The binder covers a patch where a stretch of strand runs into a loop rich in leucine and proline, with charged helix residues on either side. A partner here has to meet greasy, polar and charged side chains at close quarters. The target is the small subunit of salicylate 5-hydroxylase from an unclassified Sphingobium, and the binder is a 63-residue minibinder. All structures and binding effects described here are computed, none measured, so whether any design really binds is unknown.

Target sequence: MTADPLIQLRIMQFYAAYASCVNDGRYGDWPDFFTETAWYRVVARENYDRDLPLSTLSLKGRPMMKDRIYGIESTIFHAPYYQRHLIGLPMILAASDGRFDVEVNYTVIRTKRDVAAEIYSVGRYIDRIVEVEGVLKFEQKFCVFDNDIIPNSLVYPI

Starting binder sequence: SEEEELVFEIVEQIIYNAAEFFSKSELEEYLEEFEEAIKKYGLEHNPKAQSFKQEIKDKIASQ

In silico complex, binder last:
Amino acid sequence: MTADPLIQLRIMQFYAAYASCVNDGRYGDWPDFFTETAWYRVVARENYDRDLPLSTLSLKGRPMMKDRIYGIESTIFHAPYYQRHLIGLPMILAASDGRFDVEVNYTVIRTKRDVAAEIYSVGRYIDRIVEVEGVLKFEQKFCVFDNDIIPNSLVYPI
Amino acid sequence: SEEEELVFEIVEQIIYNAAEFFSKSELEEYLEEFEEAIKKYGLEHNPKAQSFKQEIKDKIASQ
């Protein structure tokens, strides 16, 4: 028996909703995509592959995610920019009791006033998604990026 | 070593490019990760590692 097509569709729709949220700058809604104890990481591919415990950014629990968003919203104005997430087809690597281990490719394009669009982050999401009372949420989201150089101002969630 | 160089290059890059926007709790989490990384590679007594560790602690204290 192959993967359940309905679960695959739900996962795809979950990533679409996530991308819509961050692309539209609805960062106040961003923590709601996570469980209370979820772990969000941005980490270089070499660190991840070597199991080096050194993230570019690590947020443990929804309260830290809310603190990050509060900090962003309270920061004195900086040049606005938009993110555009291009998220590939999610691969469900394991499924058990409402838990889904998922891997998916991503590309985040950034645009600024008077600057050509640029590739901001390229890599893969290595995620754990759980169903909580019929709603999908991230219990774990690891944004493993391939870029050699960390861009200035890693501010907004990817 | 190659691993030593990688750890220090990453820490320096994060301190210069990302940590400016870290909250106190984000810096505390990062310190824990850095301490774990230097322990993994036997760098606890390395002067450069101690210097970076203190820099992170100073940033936490300034919050």
């Amino acid at each position: 028996m192959t993967a359940d097509p309905l679960i695959q569709l739900r996962i795809m729709q979950f990533y679409a909703a996530y991308a819509s949220c961050v692309n539209d700058g609805r960062y106040g809604d961003w923590p709601d995509f996570f469980t209370e104890t979820a772990w969000y990481r941005v980490v270089a591919r070499e660190n991840y592959d070597r199991d080096l415990p050194l993230s570019t950014l690590s947020l443990k629990g929804r309260p830290m995610m809310k603190d990050r968003i509060y900090g962003i919203e309270s920061t004195i104005f900086h040049a606005p920019y938009y993110q555009r997430h291009l998220i590939g087809l999610p691969m469900i690597l394991a499924a058990s009791d409402g838990r889904f281990d998922v891997e998916v490719n991503y590309t985040v394009i950034r645009t600024k006033r008077d600057v050509a669009a640029e590739i901001y982050s390229v890599g893969r999401y290595i995620d754990r998604i759980v169903e909580v009372e019929g709603v999908l949420k991230f219990e774990q989201k690891f944004c493993v990026f391939d870029n050699d150089i960390i861009p200035n101002s890693l501010v907004y969630p990817i | 070593s190659e691993e030593e160089e990688l750890v220090f290059e990453i820490v320096e890059q994060i301190i210069y490019n990302a940590a400016e926007f870290f909250s106190k709790s984000e810096l505390e989490e990062y310190l824990e990760e850095f301490e774990e990384a230097i322990k993994k590679y036997g760098l606890e007594h390395n002067p450069k590692a101690q210097s970076f560790k203190q820099e992170i602690k100073d940033k936490i204290a300034s919050q």

In the starting model, helix 1 of the binder lies over target residues N47, R50, L52, L54 and T56. Helix 2 runs from R68, L59 and K60 down to P53 and D51. The loop between the helices reaches L57, S153 and V155. Each mutant below is compared with the incumbent, the best design so far, which at first is the starting design.

Problem: Binder Y30, on helix 2, rests against target L54. What does the replacement Y30F do?

Solution: It outperforms the incumbent in silico and becomes the new one. F30 keeps the contact with L54. Y30 has no modelled hydrogen bond to the target, so losing its hydroxyl probably costs little and leaves a greasier face toward the leucine.

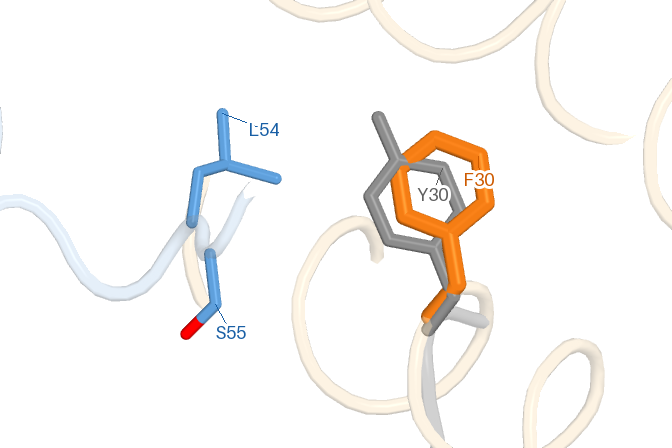
Y30F in close-up, with the old side chain in gray, the new one in orange and target residues L54 and S55 in blue. Each close-up shows one of several predicted models, with close polar atoms joined by dashes; the text follows the consensus of the predictions, so the two can differ.

Problem: On helix 2, binder E26 touches target L57 and L59 and forms a salt bridge with R68, while E36 sits against P53. What happens when E26R and E36D are made together?

Solution: The mutant is predicted to bind far more weakly, and the incumbent stays. The model no longer places the binder with confidence, so no new contacts can be read. R26 would bring a positive charge toward the positive R68, a likely source of trouble, but this pair can't divide the blame.

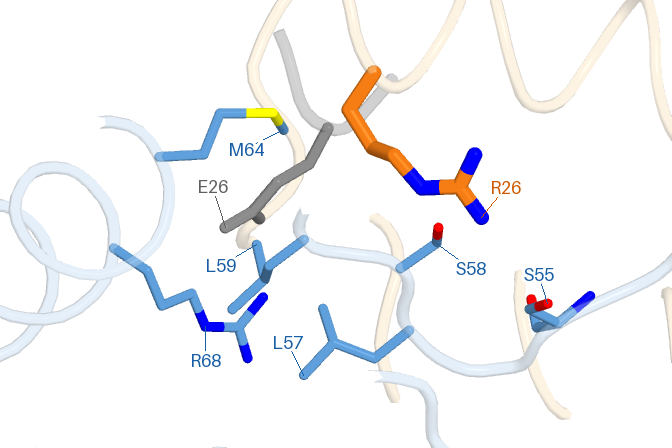
E26R from the double mutant, with target residues S55, L57, S58, L59, M64 and R68.

Problem: Binder E3, near the start of helix 1, only grazes target R50. How does E3Y fare?

Solution: A large predicted loss; the incumbent is kept. No reliable placement comes out of the model. Tyrosine gives up a negative charge near a positive residue, which may matter, though so slight a contact doesn't explain so big a drop.

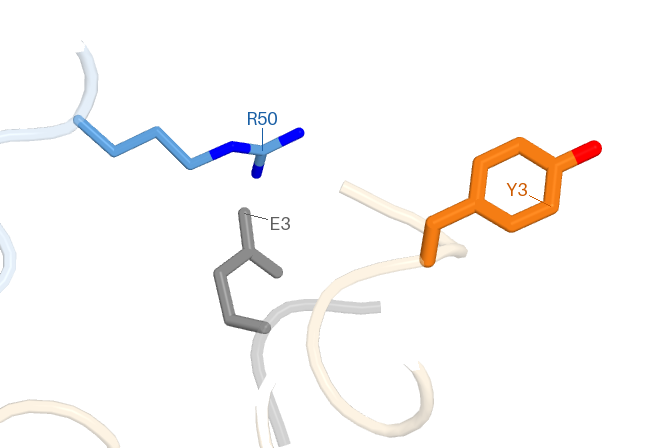
E3Y laid onto the earlier design's pose, with target residue R50.

Problem: Binder F22, in the loop between the helices, presses on target L57. Does F22Y change anything?

Solution: It ranks level with the incumbent, which stays. Y22 still covers L57 and adds a hydrogen bond to the backbone of T56. The extra bond may simply offset the cost of burying a more polar ring.

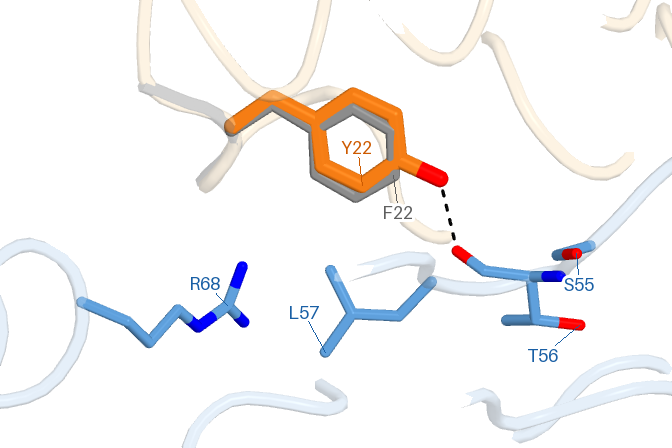
F22Y in close-up, with target residues S55, T56, L57 and R68.

Problem: Take E26R alone, leaving E36 in place. Binder E26 still has its contacts with target L57 and L59 and its salt bridge with R68. What is the effect?

Solution: The single replacement is predicted to weaken binding greatly, and it is not carried forward. Again the binder's position can't be trusted. So E26R is damaging by itself, which fits the idea of two positive charges, R26 and R68, facing each other. What E36D adds remains unknown.

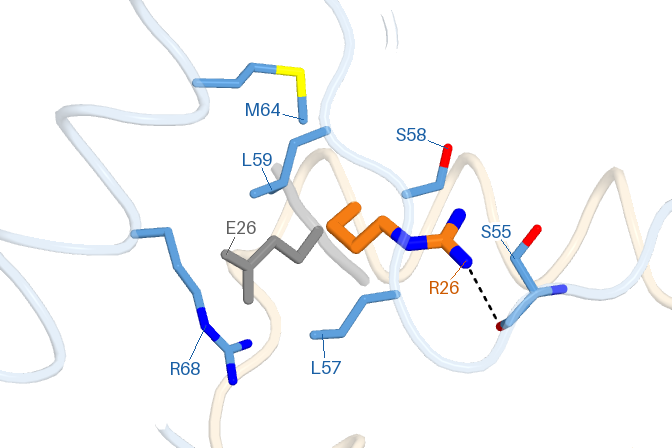
E26R as a single replacement, with target residues S55, L57, S58, L59, M64 and R68.

Problem: Now E26D and E36L are combined. The first keeps the acid that faces target R68 but shortens it; the second puts a greasy side chain where E36 meets P53. Where does this mutant land?

Solution: Far below the incumbent in predicted binding, so the incumbent stands. The model offers no dependable complex. Aspartate may be too short to serve both R68 and the neighboring leucines, but E36L could share the fault.

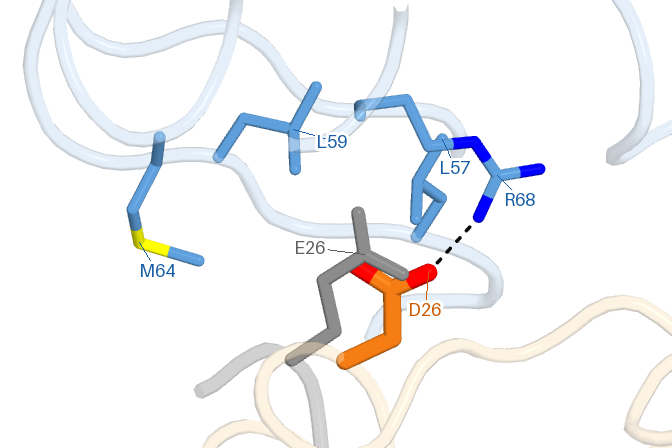
E26D from the double mutant, with target residues L57, L59, M64 and R68.

Problem: Binder A37, on helix 2, sits against target P53. What follows from A37G?

Solution: It underperforms badly in silico and is dropped. No trustworthy pose is left to inspect. Glycine removes the methyl group that meets P53 and also makes a helix more flexible; either could contribute.

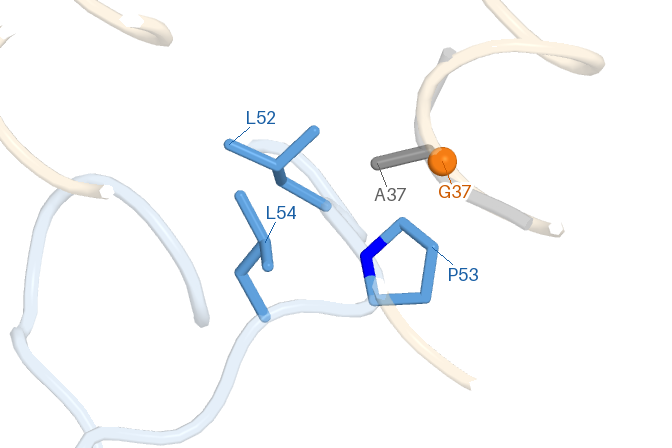
A37G laid onto the earlier design's pose, with target residues L52, P53 and L54.

Problem: Back at binder E3, beside target R50, the replacement is now E3R. How does it compare?

Solution: This mutant, too, is predicted to bind far more weakly, leaving the incumbent in place. Its pose is not credible enough to give contacts. R3 would set like charges near each other, and both replacements tried here remove the acid, yet the light contact E3 makes still leaves the size of the loss unexplained.

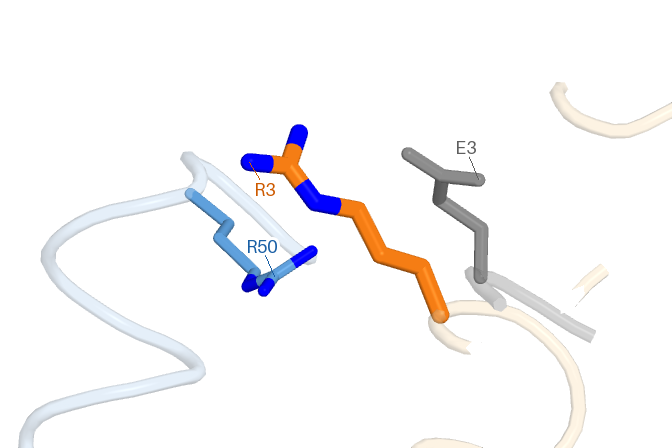
E3R laid onto the earlier design's pose, with target residue R50.

Problem: If glycine makes binder A37 smaller, A37M makes it much larger. What does the bigger side chain do against target P53?

Solution: It brings a large predicted loss, and the incumbent holds. The complex can't be placed with confidence. Methionine is probably too bulky for the space alanine fills beside the proline.

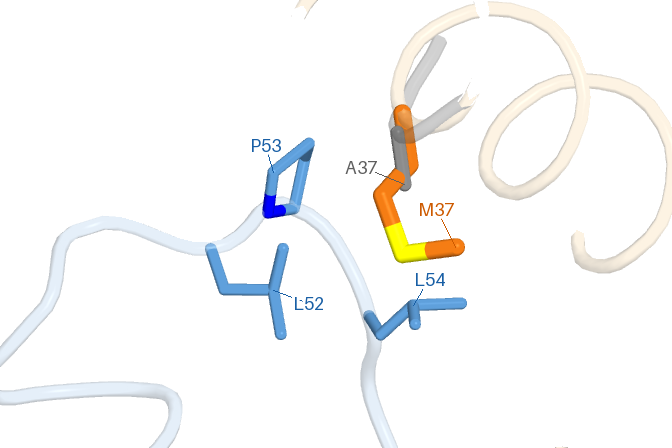
A37M laid onto the earlier design's pose, with target residues L52, P53 and L54.

Problem: Binder E33, on helix 2, touches target P53 and L54 and hydrogen-bonds to S55, including its backbone, and to S58. What does E33S do?

Solution: It ranks far lower than the incumbent and goes no further. The model loses its grip on the complex. Serine is shorter and uncharged, so it probably can't span the same set of partners.

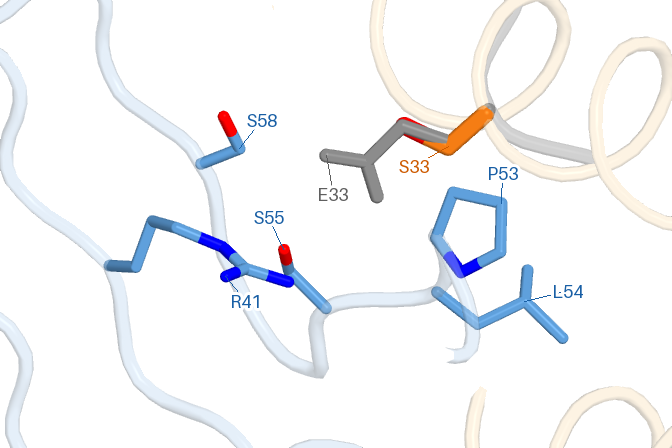
E33S laid onto the earlier design's pose, with target residues R41, P53, L54, S55 and S58.

Problem: V7I enlarges a helix 1 side chain that lies on target L52, and F52Y alters a helix 3 residue with no lasting contact with the target. What do they do as a pair?

Solution: Predicted binding is essentially unchanged, so the incumbent remains. I7 still covers L52, and Y52 stays clear of the target. K40 gains a salt bridge with D51, while Q13 and F21 lose contacts. The two replacements are not separated, but V7I is a modest swap of one greasy side chain for another.

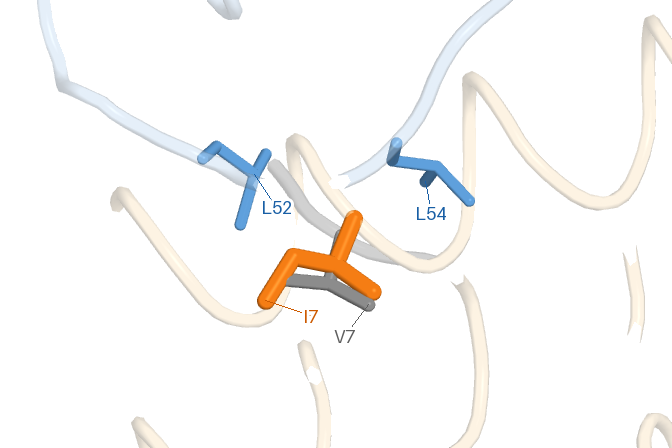
V7I from the double mutant, with target residues L52 and L54.

Problem: Binder I10, on helix 1, lies over target N47 and L54, one polar and one greasy. What happens with I10T?

Solution: The mutant is predicted to bind more tightly and becomes the incumbent. T10 holds both contacts and adds a hydrogen bond to N47. Threonine likely suits this mixed spot because it offers a methyl group as well as a hydroxyl.

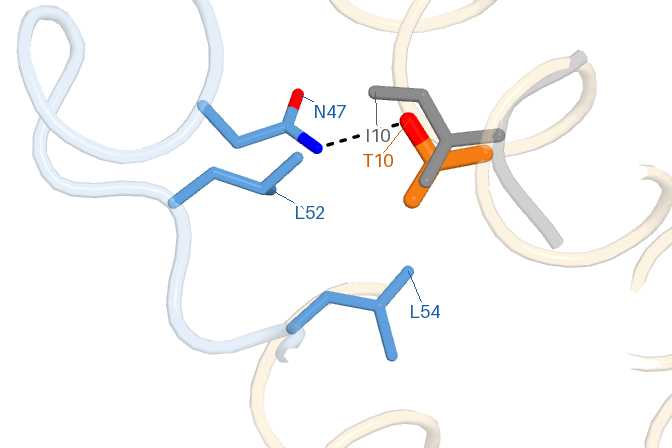
I10T in close-up, with target residues N47, L52 and L54.

Problem: Binder K40, on helix 2, now has both a hydrogen bond to the backbone of target D51 and a salt bridge with its side chain. What does K40Q do?

Solution: It performs on a par with the incumbent in silico, and the incumbent is retained. Q40 keeps the backbone hydrogen bond but, being neutral, not the salt bridge. The charge pair seems to add little to the prediction.

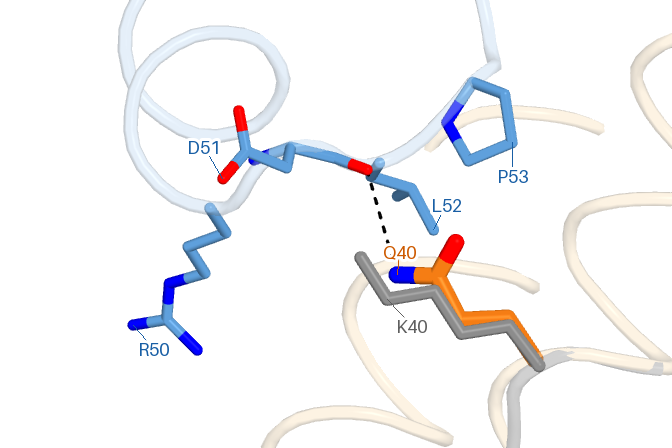
K40Q in close-up, with target residues R50, D51, L52 and P53.

Problem: T10E replaces the threonine that meets target N47 and L54, and E36V replaces the glutamate against P53. How do they do together?

Solution: There is a plain predicted loss, and the incumbent stays. Oddly, E10 keeps the hydrogen bond to N47 and the contact with L54, and V36 still meets P53. The losses lie nearby: L6 leaves E46 and N47, and F30 leaves L54. A charged E10 beside a leucine may be unwelcome, but the pair doesn't show which replacement is responsible.

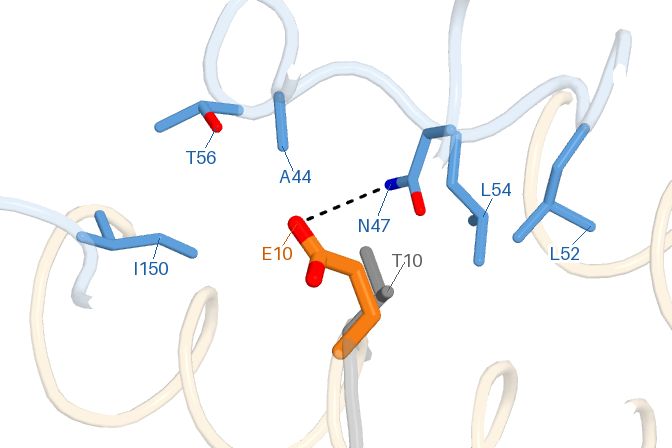
T10E from the double mutant, with target residues A44, N47, L52, L54, T56 and I150.

Problem: E26A takes away the acid altogether. Binder E26 touches target L57 and L59 and bridges to R68. What does alanine leave?

Solution: The mutant is predicted to weaken binding severely and is set aside. Here the pose can be read: A26 has only faint contact with L59 and M64, and the bridge to R68 is gone. Neighboring S25 picks up M64, evidently not enough to make up for it. A side chain this short and neutral can't replace the glutamate's reach and charge.

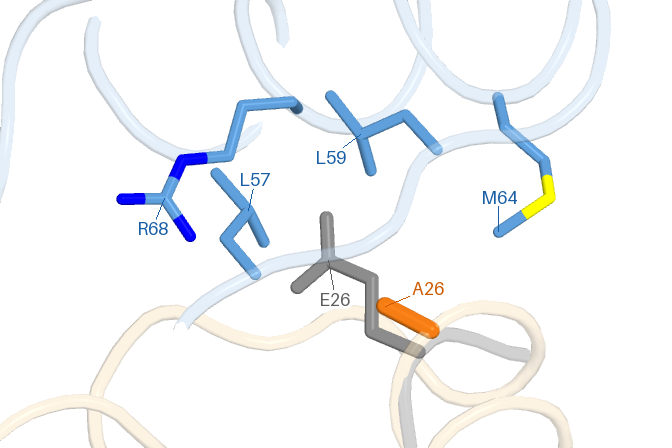
E26A in close-up, with target residues L57, L59, M64 and R68.

Problem: Binder E20, in the loop, has no lasting contact with the target. Does E20K give it a role?

Solution: Predicted binding holds steady, and the incumbent is kept. K20 merely brushes target N152, and E33 loses its hydrogen bond to S58. With so little contact before or after, a neutral result is unsurprising.

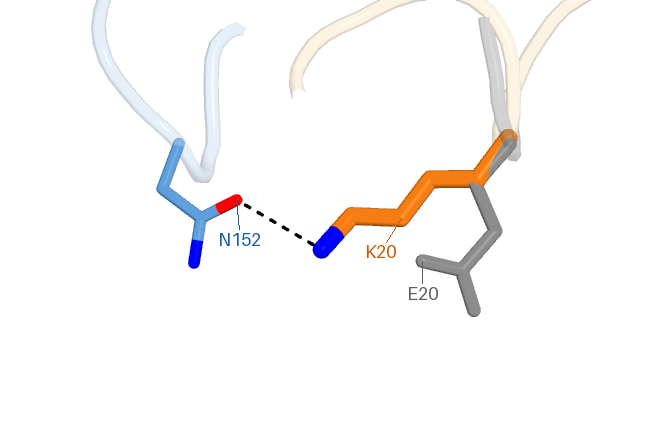
E20K in close-up, with target residue N152.

Problem: Binder F34, on helix 2, lies at the edge of target L54. What does F34Y change?

Solution: Nothing that moves the ranking, so the incumbent stays. Y34 makes a fuller contact with L54, yet no hydrogen bond to the target appears for its hydroxyl. Either aromatic ring seems acceptable here.

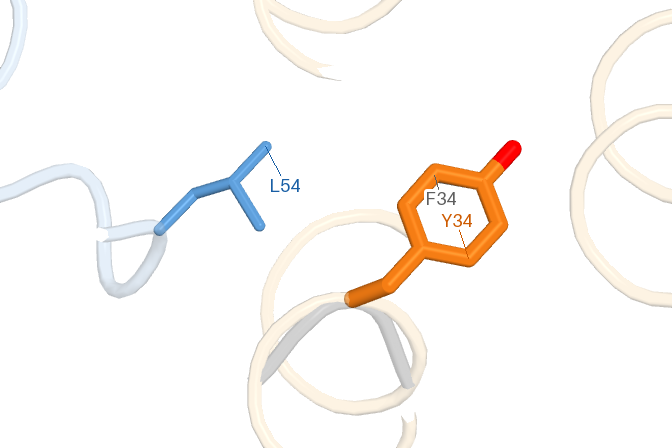
F34Y in close-up, with target residue L54.

Problem: Two helix 1 replacements come together: I14V trims a side chain lying on target L54 and T56, and A18Y enlarges one that hardly reaches T56. What is the result?

Solution: The double mutant ranks higher than the incumbent and takes its place. V14 keeps T56 but lets go of L54. Y18 covers T56, S153 and L154 and hydrogen-bonds to the backbone of I150. The larger aromatic side chain probably helps by reaching more of the target, though neither replacement is tested alone.

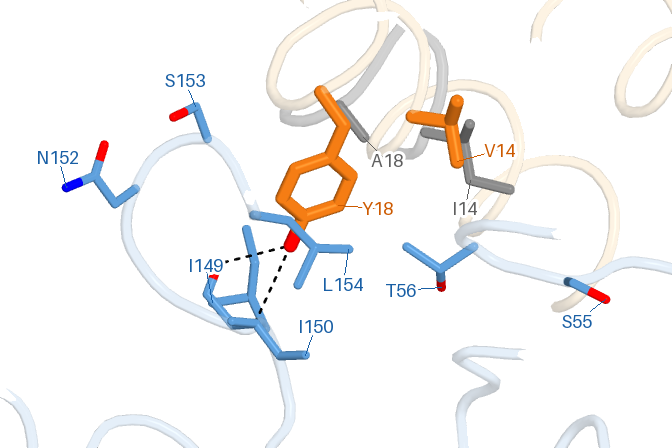
A18Y and I14V in close-up, with target residues S55, T56, I149, I150, N152, S153 and L154.

Problem: V7I returns, this time with E29Q. Binder V7 lies on target L52; E29 touches S58 and K60 and has a salt bridge with K60. What does the pair do?

Solution: It matches the incumbent in predicted binding and does not replace it. Q29 still touches S58 and K60 without the salt bridge, I7 shifts to L54, and E3 reaches L52. Losing one charge pair appears tolerable in this combination.

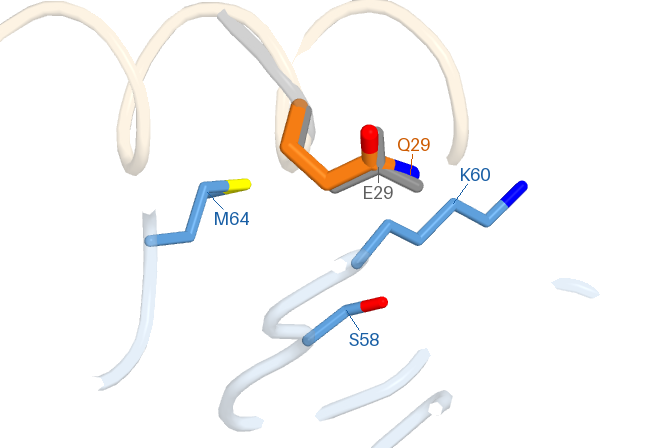
E29Q from the double mutant, with target residues S58, K60 and M64.

The overall best is therefore the mutant that gained I14V and A18Y on top of Y30F and I10T. It is predicted to bind much more tightly than the starting design, and its modelled interface is confident.

Final binder sequence: SEEEELVFETVEQVIYNYAEFFSKSELEEFLEEFEEAIKKYGLEHNPKAQSFKQEIKDKIASQ

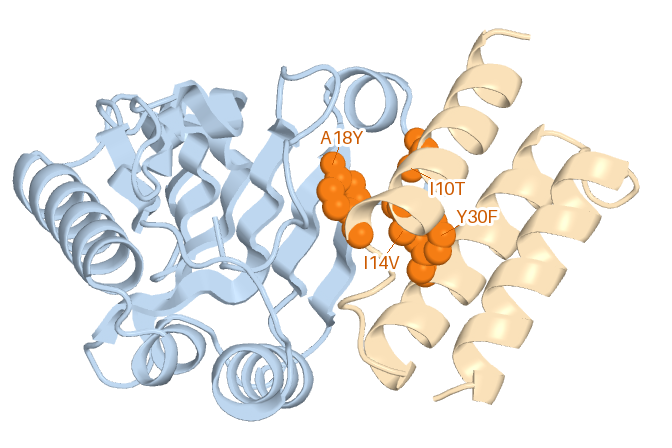
The whole final complex, with the target in pale blue, the binder in pale orange and the side chains that differ from the start as orange spheres.

What does this target want from a binder? The predictions favor a glutamate at binder position 26, long enough to touch L57 and L59 while pairing with R68; arginine and alanine each fail alone, and aspartate fails in company with E36L. They also favor glutamate at 33, facing L54, S55 and S58, and at 3, near R50, although the contacts at 3 don't account for its importance. Position 37 calls for alanine against P53, since both smaller and larger side chains do badly.

Around L54, phenylalanine is preferred to tyrosine at 30, while either ring serves at 34, as at 22 over L57. Position 10 does best with threonine, which suits N47 and L54 together. Tyrosine at 18 with valine at 14 looks favorable as a pair, with the credit still unshared. Positions 7, 29 and 40 appear more forgiving, though 7 and 29 are tested only in combinations, and position 36 is never tested alone.

The things to avoid are a positive charge facing R68 or placed near R50, a short side chain where a glutamate spans several partners, and a change of size beside P53.